Biochemist: The target is bacterial large ribosomal subunit protein bL21: MYAVFQVSGFQFNAEEGEVLRIPLQKVDKGSKLDFDEVLLLKDDDTTLIGNPLVDGAKIEAEVLEHGKDGKITIYKYKRRTKYRLTQGHRQDFSEIKINKIIAPEK

The starting nanobody, numbered sequentially, is: QWQLVESGGGLVQAGGSLRLSCTASGFTDIILKEGWYRQTAGNEREWVAFIFQIGLLVYADSVKGRFTISRDNAKNTVYLQMNSLKPEDTAVYYCAALTRSELRPYHWGQGTPVTVSS

Predicted complex (target, then binder):
């Protein structure tokens, strides 16, 4: 299962088990985080686009580390040019693991 | 103040093509996703296609392979290329945008009607 979600004003995409950097979260290493600003959930069978958010969806993550002055990567695709723009800026960050992506109940 | 202006709707025979445009202006924040809904009389709006800030494109099953969404960032315009049109594609097509600062509701355009005759 794949999700697109917003954290701290930035858009991210992830699957379960993925590790990513987000803007620094003011919590201790090992803390659990939940994100509910989910814009899209997608698996093999379904696409939930959100109207405008996917209500009842939640992403459960765990803080692995904090860091200072590191790149946070933002991915952009330009399909027709076959290239990928990576925009980075340096700021304090939290490295998180996506433990579970929870779809809304039917 | 912000605007979403659709254009390109009209009457077309089945099997034909149309290209819809949605031009955004006056937005002061980042658009997280932008795309198209459509609505027939007496029914709820249904999503058609979206493009995300990160470049992901998604399509409703009913239009996959026939419709293509794209964006020209220099013009702040999103396009919906609609090929192999069917009478069931007849609807009013609405541009919808979600901004980073306002996560509810969508910003909506006024709509552009599309009629596909058999």

Structural biologist: All the structures and effects here are predicted by modelling, and none has been tested experimentally.

Biochemist: What does K33M+F52L do to the nanobody?

Structural biologist: K33 in CDR1 hydrogen-bonds to the target backbone at L39, I49, G50 and P52; F52 in CDR2 lies against target V4, L39, L40 and I49. Predicted affinity falls. M33 only touches target L39 and I49, while L52 reaches just V4 and L40. Either loss could matter.

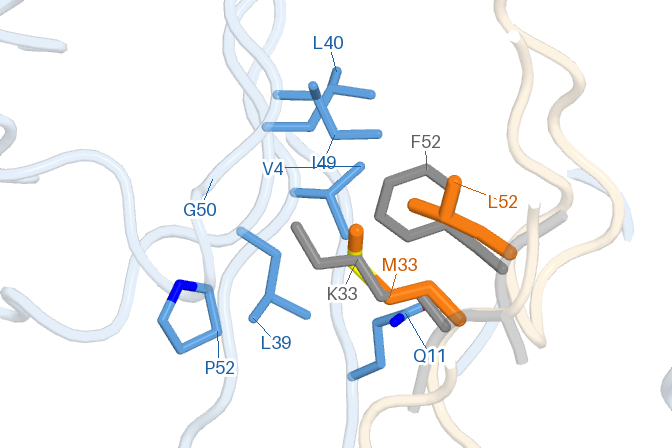
K33M+F52L near target L39, L40 and I49, with old side chains gray, new ones orange and target residues blue. Each close-up shows one of several predicted models, with close polar atoms joined by dashes; the discussion ignores those that don't recur across predictions.

Biochemist: And F50W+L56I, in CDR2?

Structural biologist: F50 rests on target I49, and L56 on target Y2. The mutant is a far poorer predicted binder. I56 keeps its contact, but W50 only grazes I49 and the nanobody shifts, so tryptophan may be too bulky.

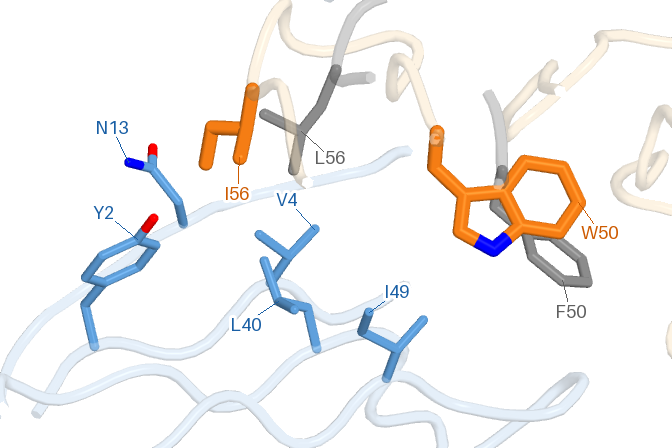
F50W+L56I with target Y2 and I49.

Biochemist: What about R100G+Y106S, in CDR3?

Structural biologist: R100 hydrogen-bonds to the target's G9 backbone; Y106 bonds to its G50 backbone and covers N51 and P52. Predicted affinity falls sharply. In a shifted pose, G100 skims target Q6 and S106 bonds to N51. Both loops probably lose support.

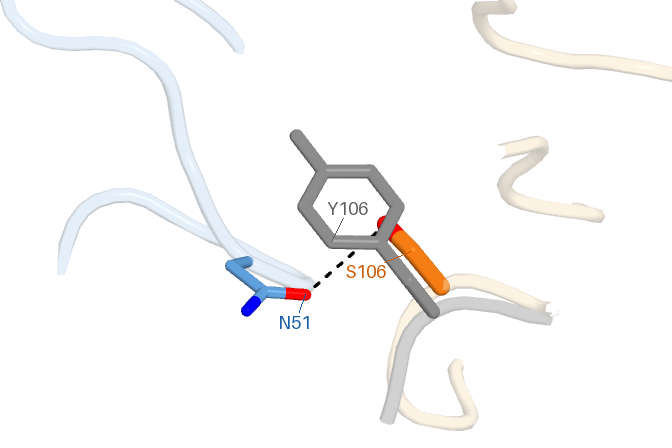
Y106S beside target N51, with the old binder overlaid on the new pose.

Biochemist: And K33M alone?

Structural biologist: That replaces the lysine bonded to the target backbone, and it is computed to be unfavorable. Methionine touches target L39 and I49, apparently without making up for the lost hydrogen bonds.

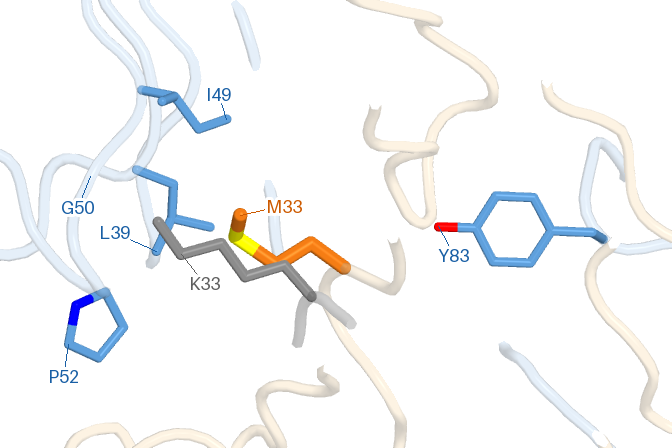
K33M among target L39, I49, G50 and P52.

Biochemist: How does F52Y fare?

Structural biologist: F52 occupies the target's hydrophobic strand patch. Predicted affinity falls. Tyrosine bonds to the backbone of target L39 and I49 but loses packing against V4 and I49, suggesting that nonpolar contact is worth more here.

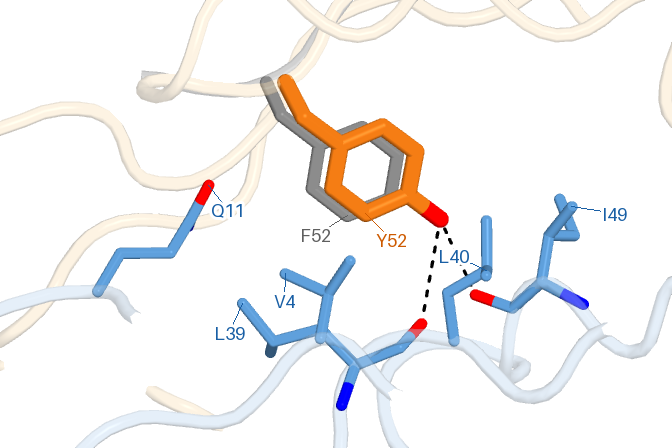
F52Y with target V4, L39, L40 and I49.

Biochemist: And G55R+L57P, in CDR2?

Structural biologist: G55 brushes target Y77, and L57 has no consistent partner. This is a poorer predicted binder. R55 leans on Y77 and P57 stays out of contact, which doesn't explain the decline.

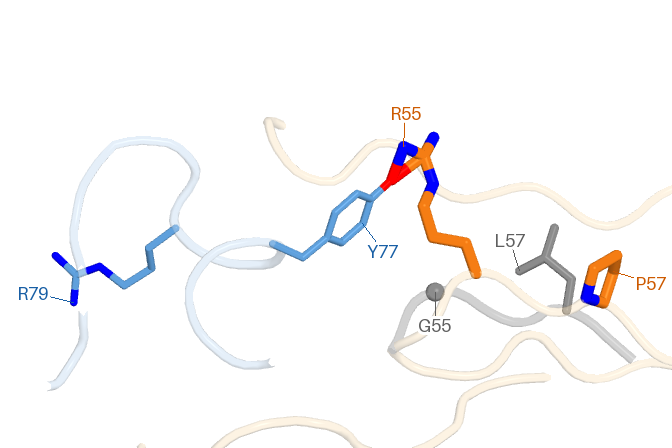
G55R+L57P with target Y77 and R79.

Biochemist: What happens with Y106I?

Structural biologist: Y106 lies along the target's G50–P52 loop. The mutation is computed to be strongly unfavorable. Isoleucine reaches only N51, and the binder's K33 loses some backbone bonds. A flat ring probably covers this loop better.

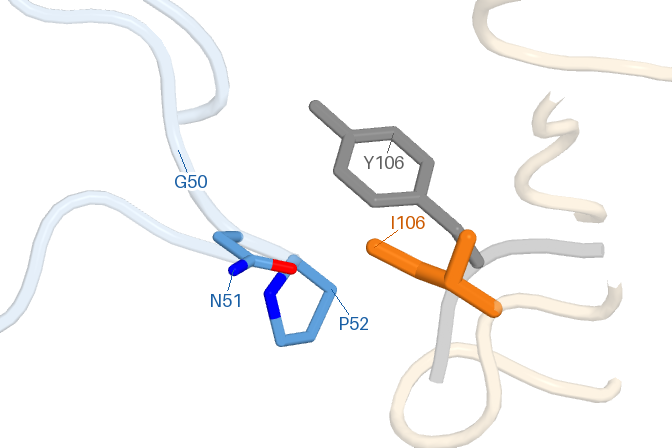
Y106I beside target G50, N51 and P52.

Biochemist: And K33R+L98A?

Structural biologist: K33 bonds to the target backbone, and L98 in CDR3 touches target P52. Predicted affinity falls steeply. No reliable pose emerges, so contacts can't tell us why.

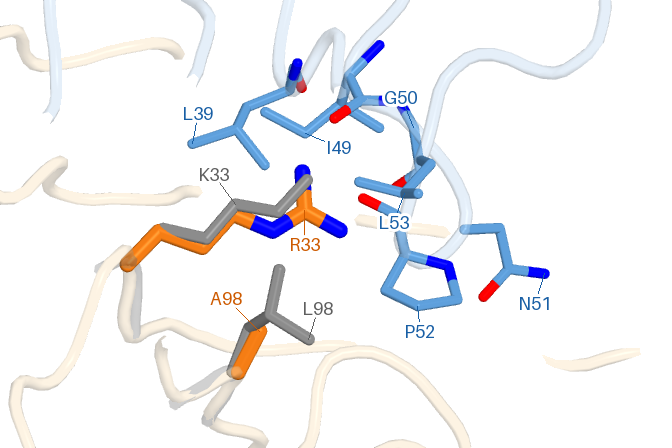
K33R+L98A overlaid on the earlier pose, near target L39, I49 and P52.

Biochemist: What about Y59L+Y106F?

Structural biologist: Y59 in CDR2 makes no lasting contact, while Y106 bonds to target G50. Predicted affinity is essentially unchanged, so the start remains the best design so far. F106 loses that bond but still covers target N51 and P52, suggesting that the ring matters more than its hydroxyl.

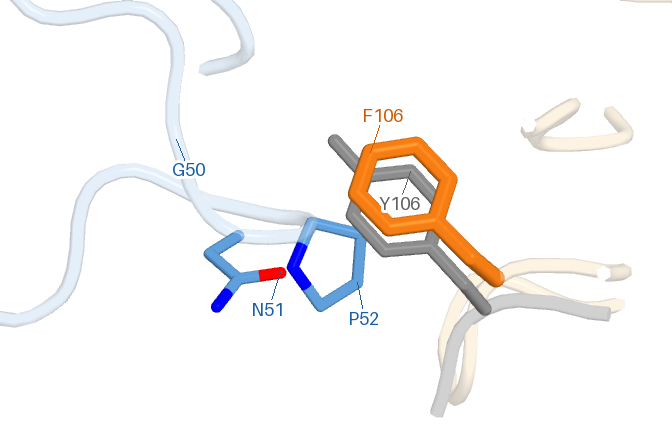
Y106F beside target G50, N51 and P52.

Biochemist: And L56D+P105H?

Structural biologist: L56 touches target Y2, and P105 in CDR3 grazes target P52. Predicted affinity rises, making this the best design so far. D56 hydrogen-bonds to target Y2 and N13, while H105 stays peripheral. Those bonds plausibly help, though neither mutation is tried alone.

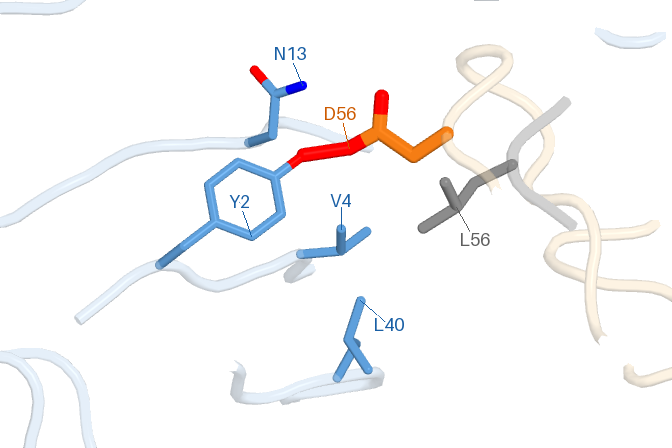
L56D with target Y2 and N13.

Biochemist: From that design, what does L32I+I54W do?

Structural biologist: L32 in CDR1 touches target Q6; I54 in CDR2 contacts target V4, Q11, F12, N13 and Y75. Both backbones bond to Q11. The pair is computed to be very unfavorable. The pose moves, both bonds vanish, and W54 leaves F12 and N13. The new shapes may push the backbones apart.

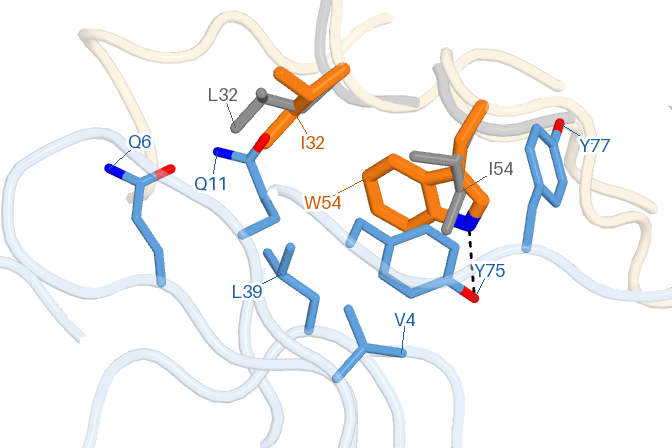
L32I+I54W near target V4, Q11 and L39, with the old binder overlaid on the new pose.

Biochemist: And F50Y+R100T?

Structural biologist: F50 sits on target I49, and R100 holds target G9. The result is a much poorer predicted binder. Its placement is too uncertain to reveal a cause.

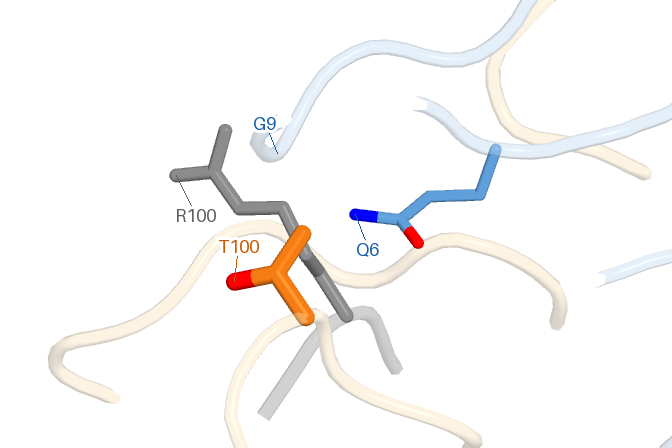
R100T with target Q6 and G9.

Biochemist: How about D56F?

Structural biologist: D56 bonds to target Y2 and N13. Predicted affinity falls. Phenylalanine lies against target Y2, V4 and L40, but the pose shifts and binder Q53 loses its backbone bond to target Q11. This spot seems to prefer a hydrogen-bond acceptor to hydrophobic bulk.

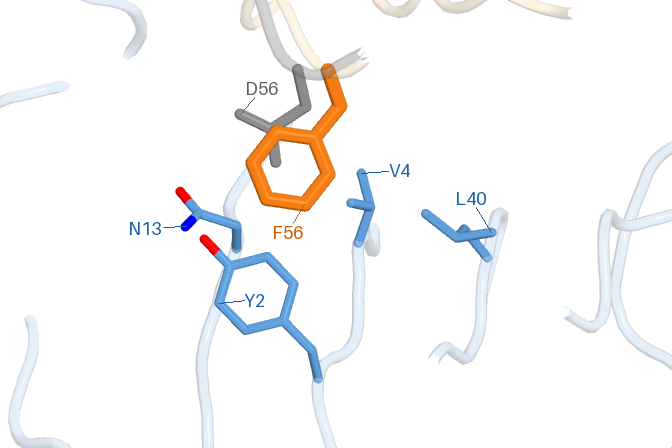
D56F with target Y2, V4, N13 and L40.

Biochemist: And I30V+F52Y?

Structural biologist: I30 in CDR1 skims target Y77, and F52 covers the hydrophobic patch. Predicted affinity falls a long way. In a changed pose, V30 has no stable contact, and Y52 leaves the patch for target E18 and T73. Tyrosine again looks ill-suited, although V30 may contribute.

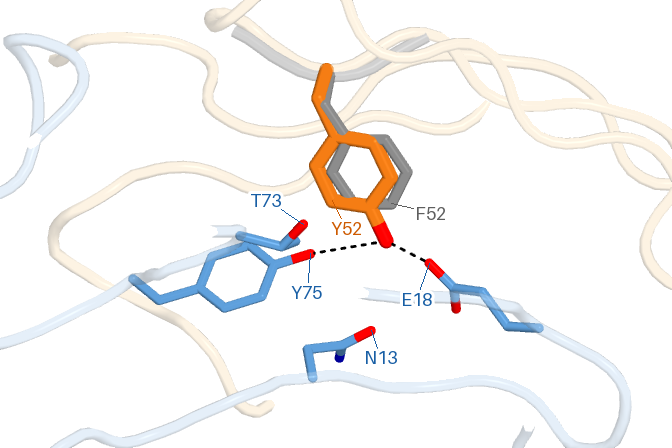
F52Y near target E18 and T73, with the old binder overlaid on the new pose.

Biochemist: What does K33M+L98A do?

Structural biologist: Here K33 bonds to the target backbone at L39, G50 and P52, and L98 touches P52. The mutant is a better predicted binder and becomes the best design so far. M33 nestles against target L39, I49 and P52, A98 retains P52, and binder L103 gains target L39 and L53.

K33M alone is computed to be unfavorable, as is L98A paired with arginine, so perhaps alanine makes room that suits methionine. However, D56 and H105 are now present too.

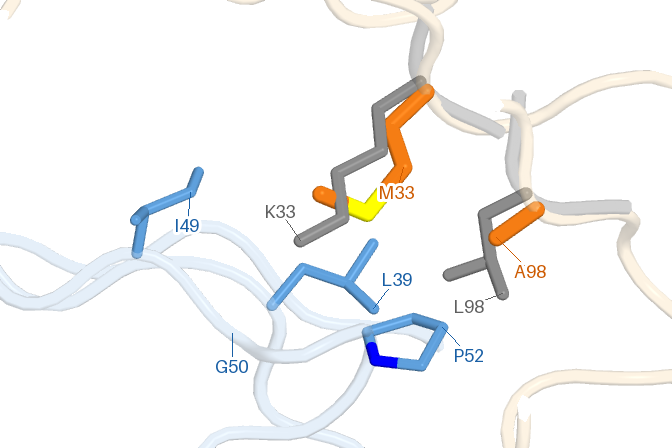
K33M+L98A among target L39, I49 and P52.

Biochemist: And adding L32S?

Structural biologist: L32 now touches target Q6 and L39, with its backbone bonded to Q11. The mutation is computed to be favorable and is kept. Serine preserves the backbone bond and adds a hydrogen bond to Q6, whose amide probably suits a small polar partner.

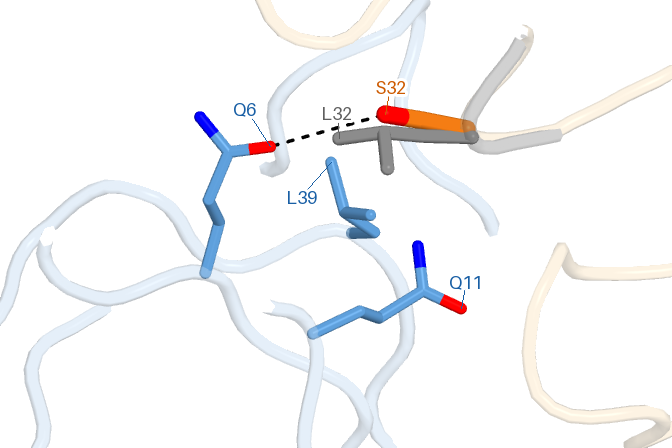
L32S with target Q6, Q11 and L39.

Biochemist: What about F50L+H105M?

Structural biologist: F50 rests on target I49, and H105 brushes target P52. Predicted affinity falls. M105 stays peripheral and L50 still touches I49, but binder M33 and F52 lose that residue. The ring at 50 may help organize this cluster.

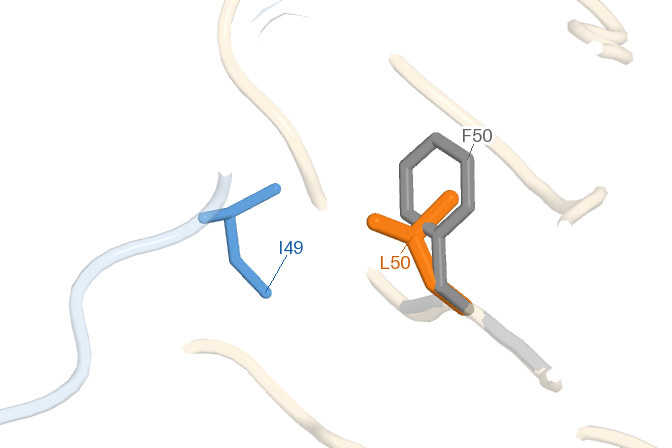
F50L beside target I49, with the old binder overlaid on the new pose.

Biochemist: Which design is best overall?

Structural biologist: L32S+K33M+L56D+L98A+P105H, a far better predicted binder than the start, with a confidently modelled interface: QWQLVESGGGLVQAGGSLRLSCTASGFTDIISMEGWYRQTAGNEREWVAFIFQIGDLVYADSVKGRFTISRDNAKNTVYLQMNSLKPEDTAVYYCAAATRSELRHYHWGQGTPVTVSS

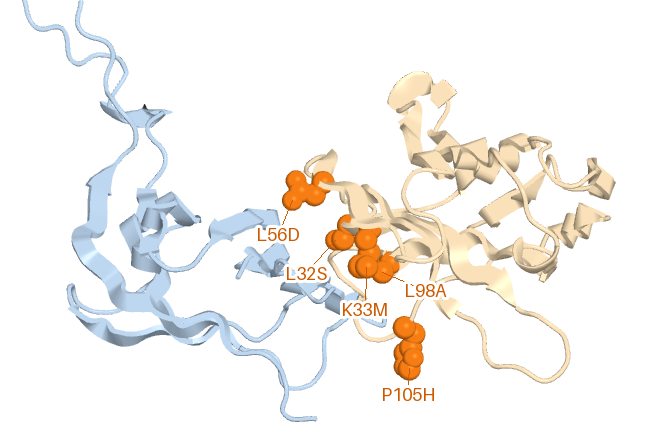
The final complex, with the target pale blue, the binder pale orange and side chains that differ from the start as orange spheres.

Biochemist: So what does this target want from a binder?

Structural biologist: The predictions favor a hydrophobic center, with binder M33, W47, F50, F52 and V58 covering the target's strands around L39, L40 and I49. Methionine at 33 is favored in company with a small alanine at 98.

Around that center, they favor short polar side chains: S32 for target Q6, and D56 for target Y2 and N13. The binder's backbone at 32, 53 and 54 should stay bonded to target Q11. In CDR3, R100 holds target G9, L103 reaches target L39 and L53, and position 106 needs an aromatic ring over target N51 and P52.

They argue against losing that ring, tyrosine at 52 and phenylalanine at 56. Replacing F50 or R100, or enlarging I54, also looks risky, though that evidence comes only from paired mutations.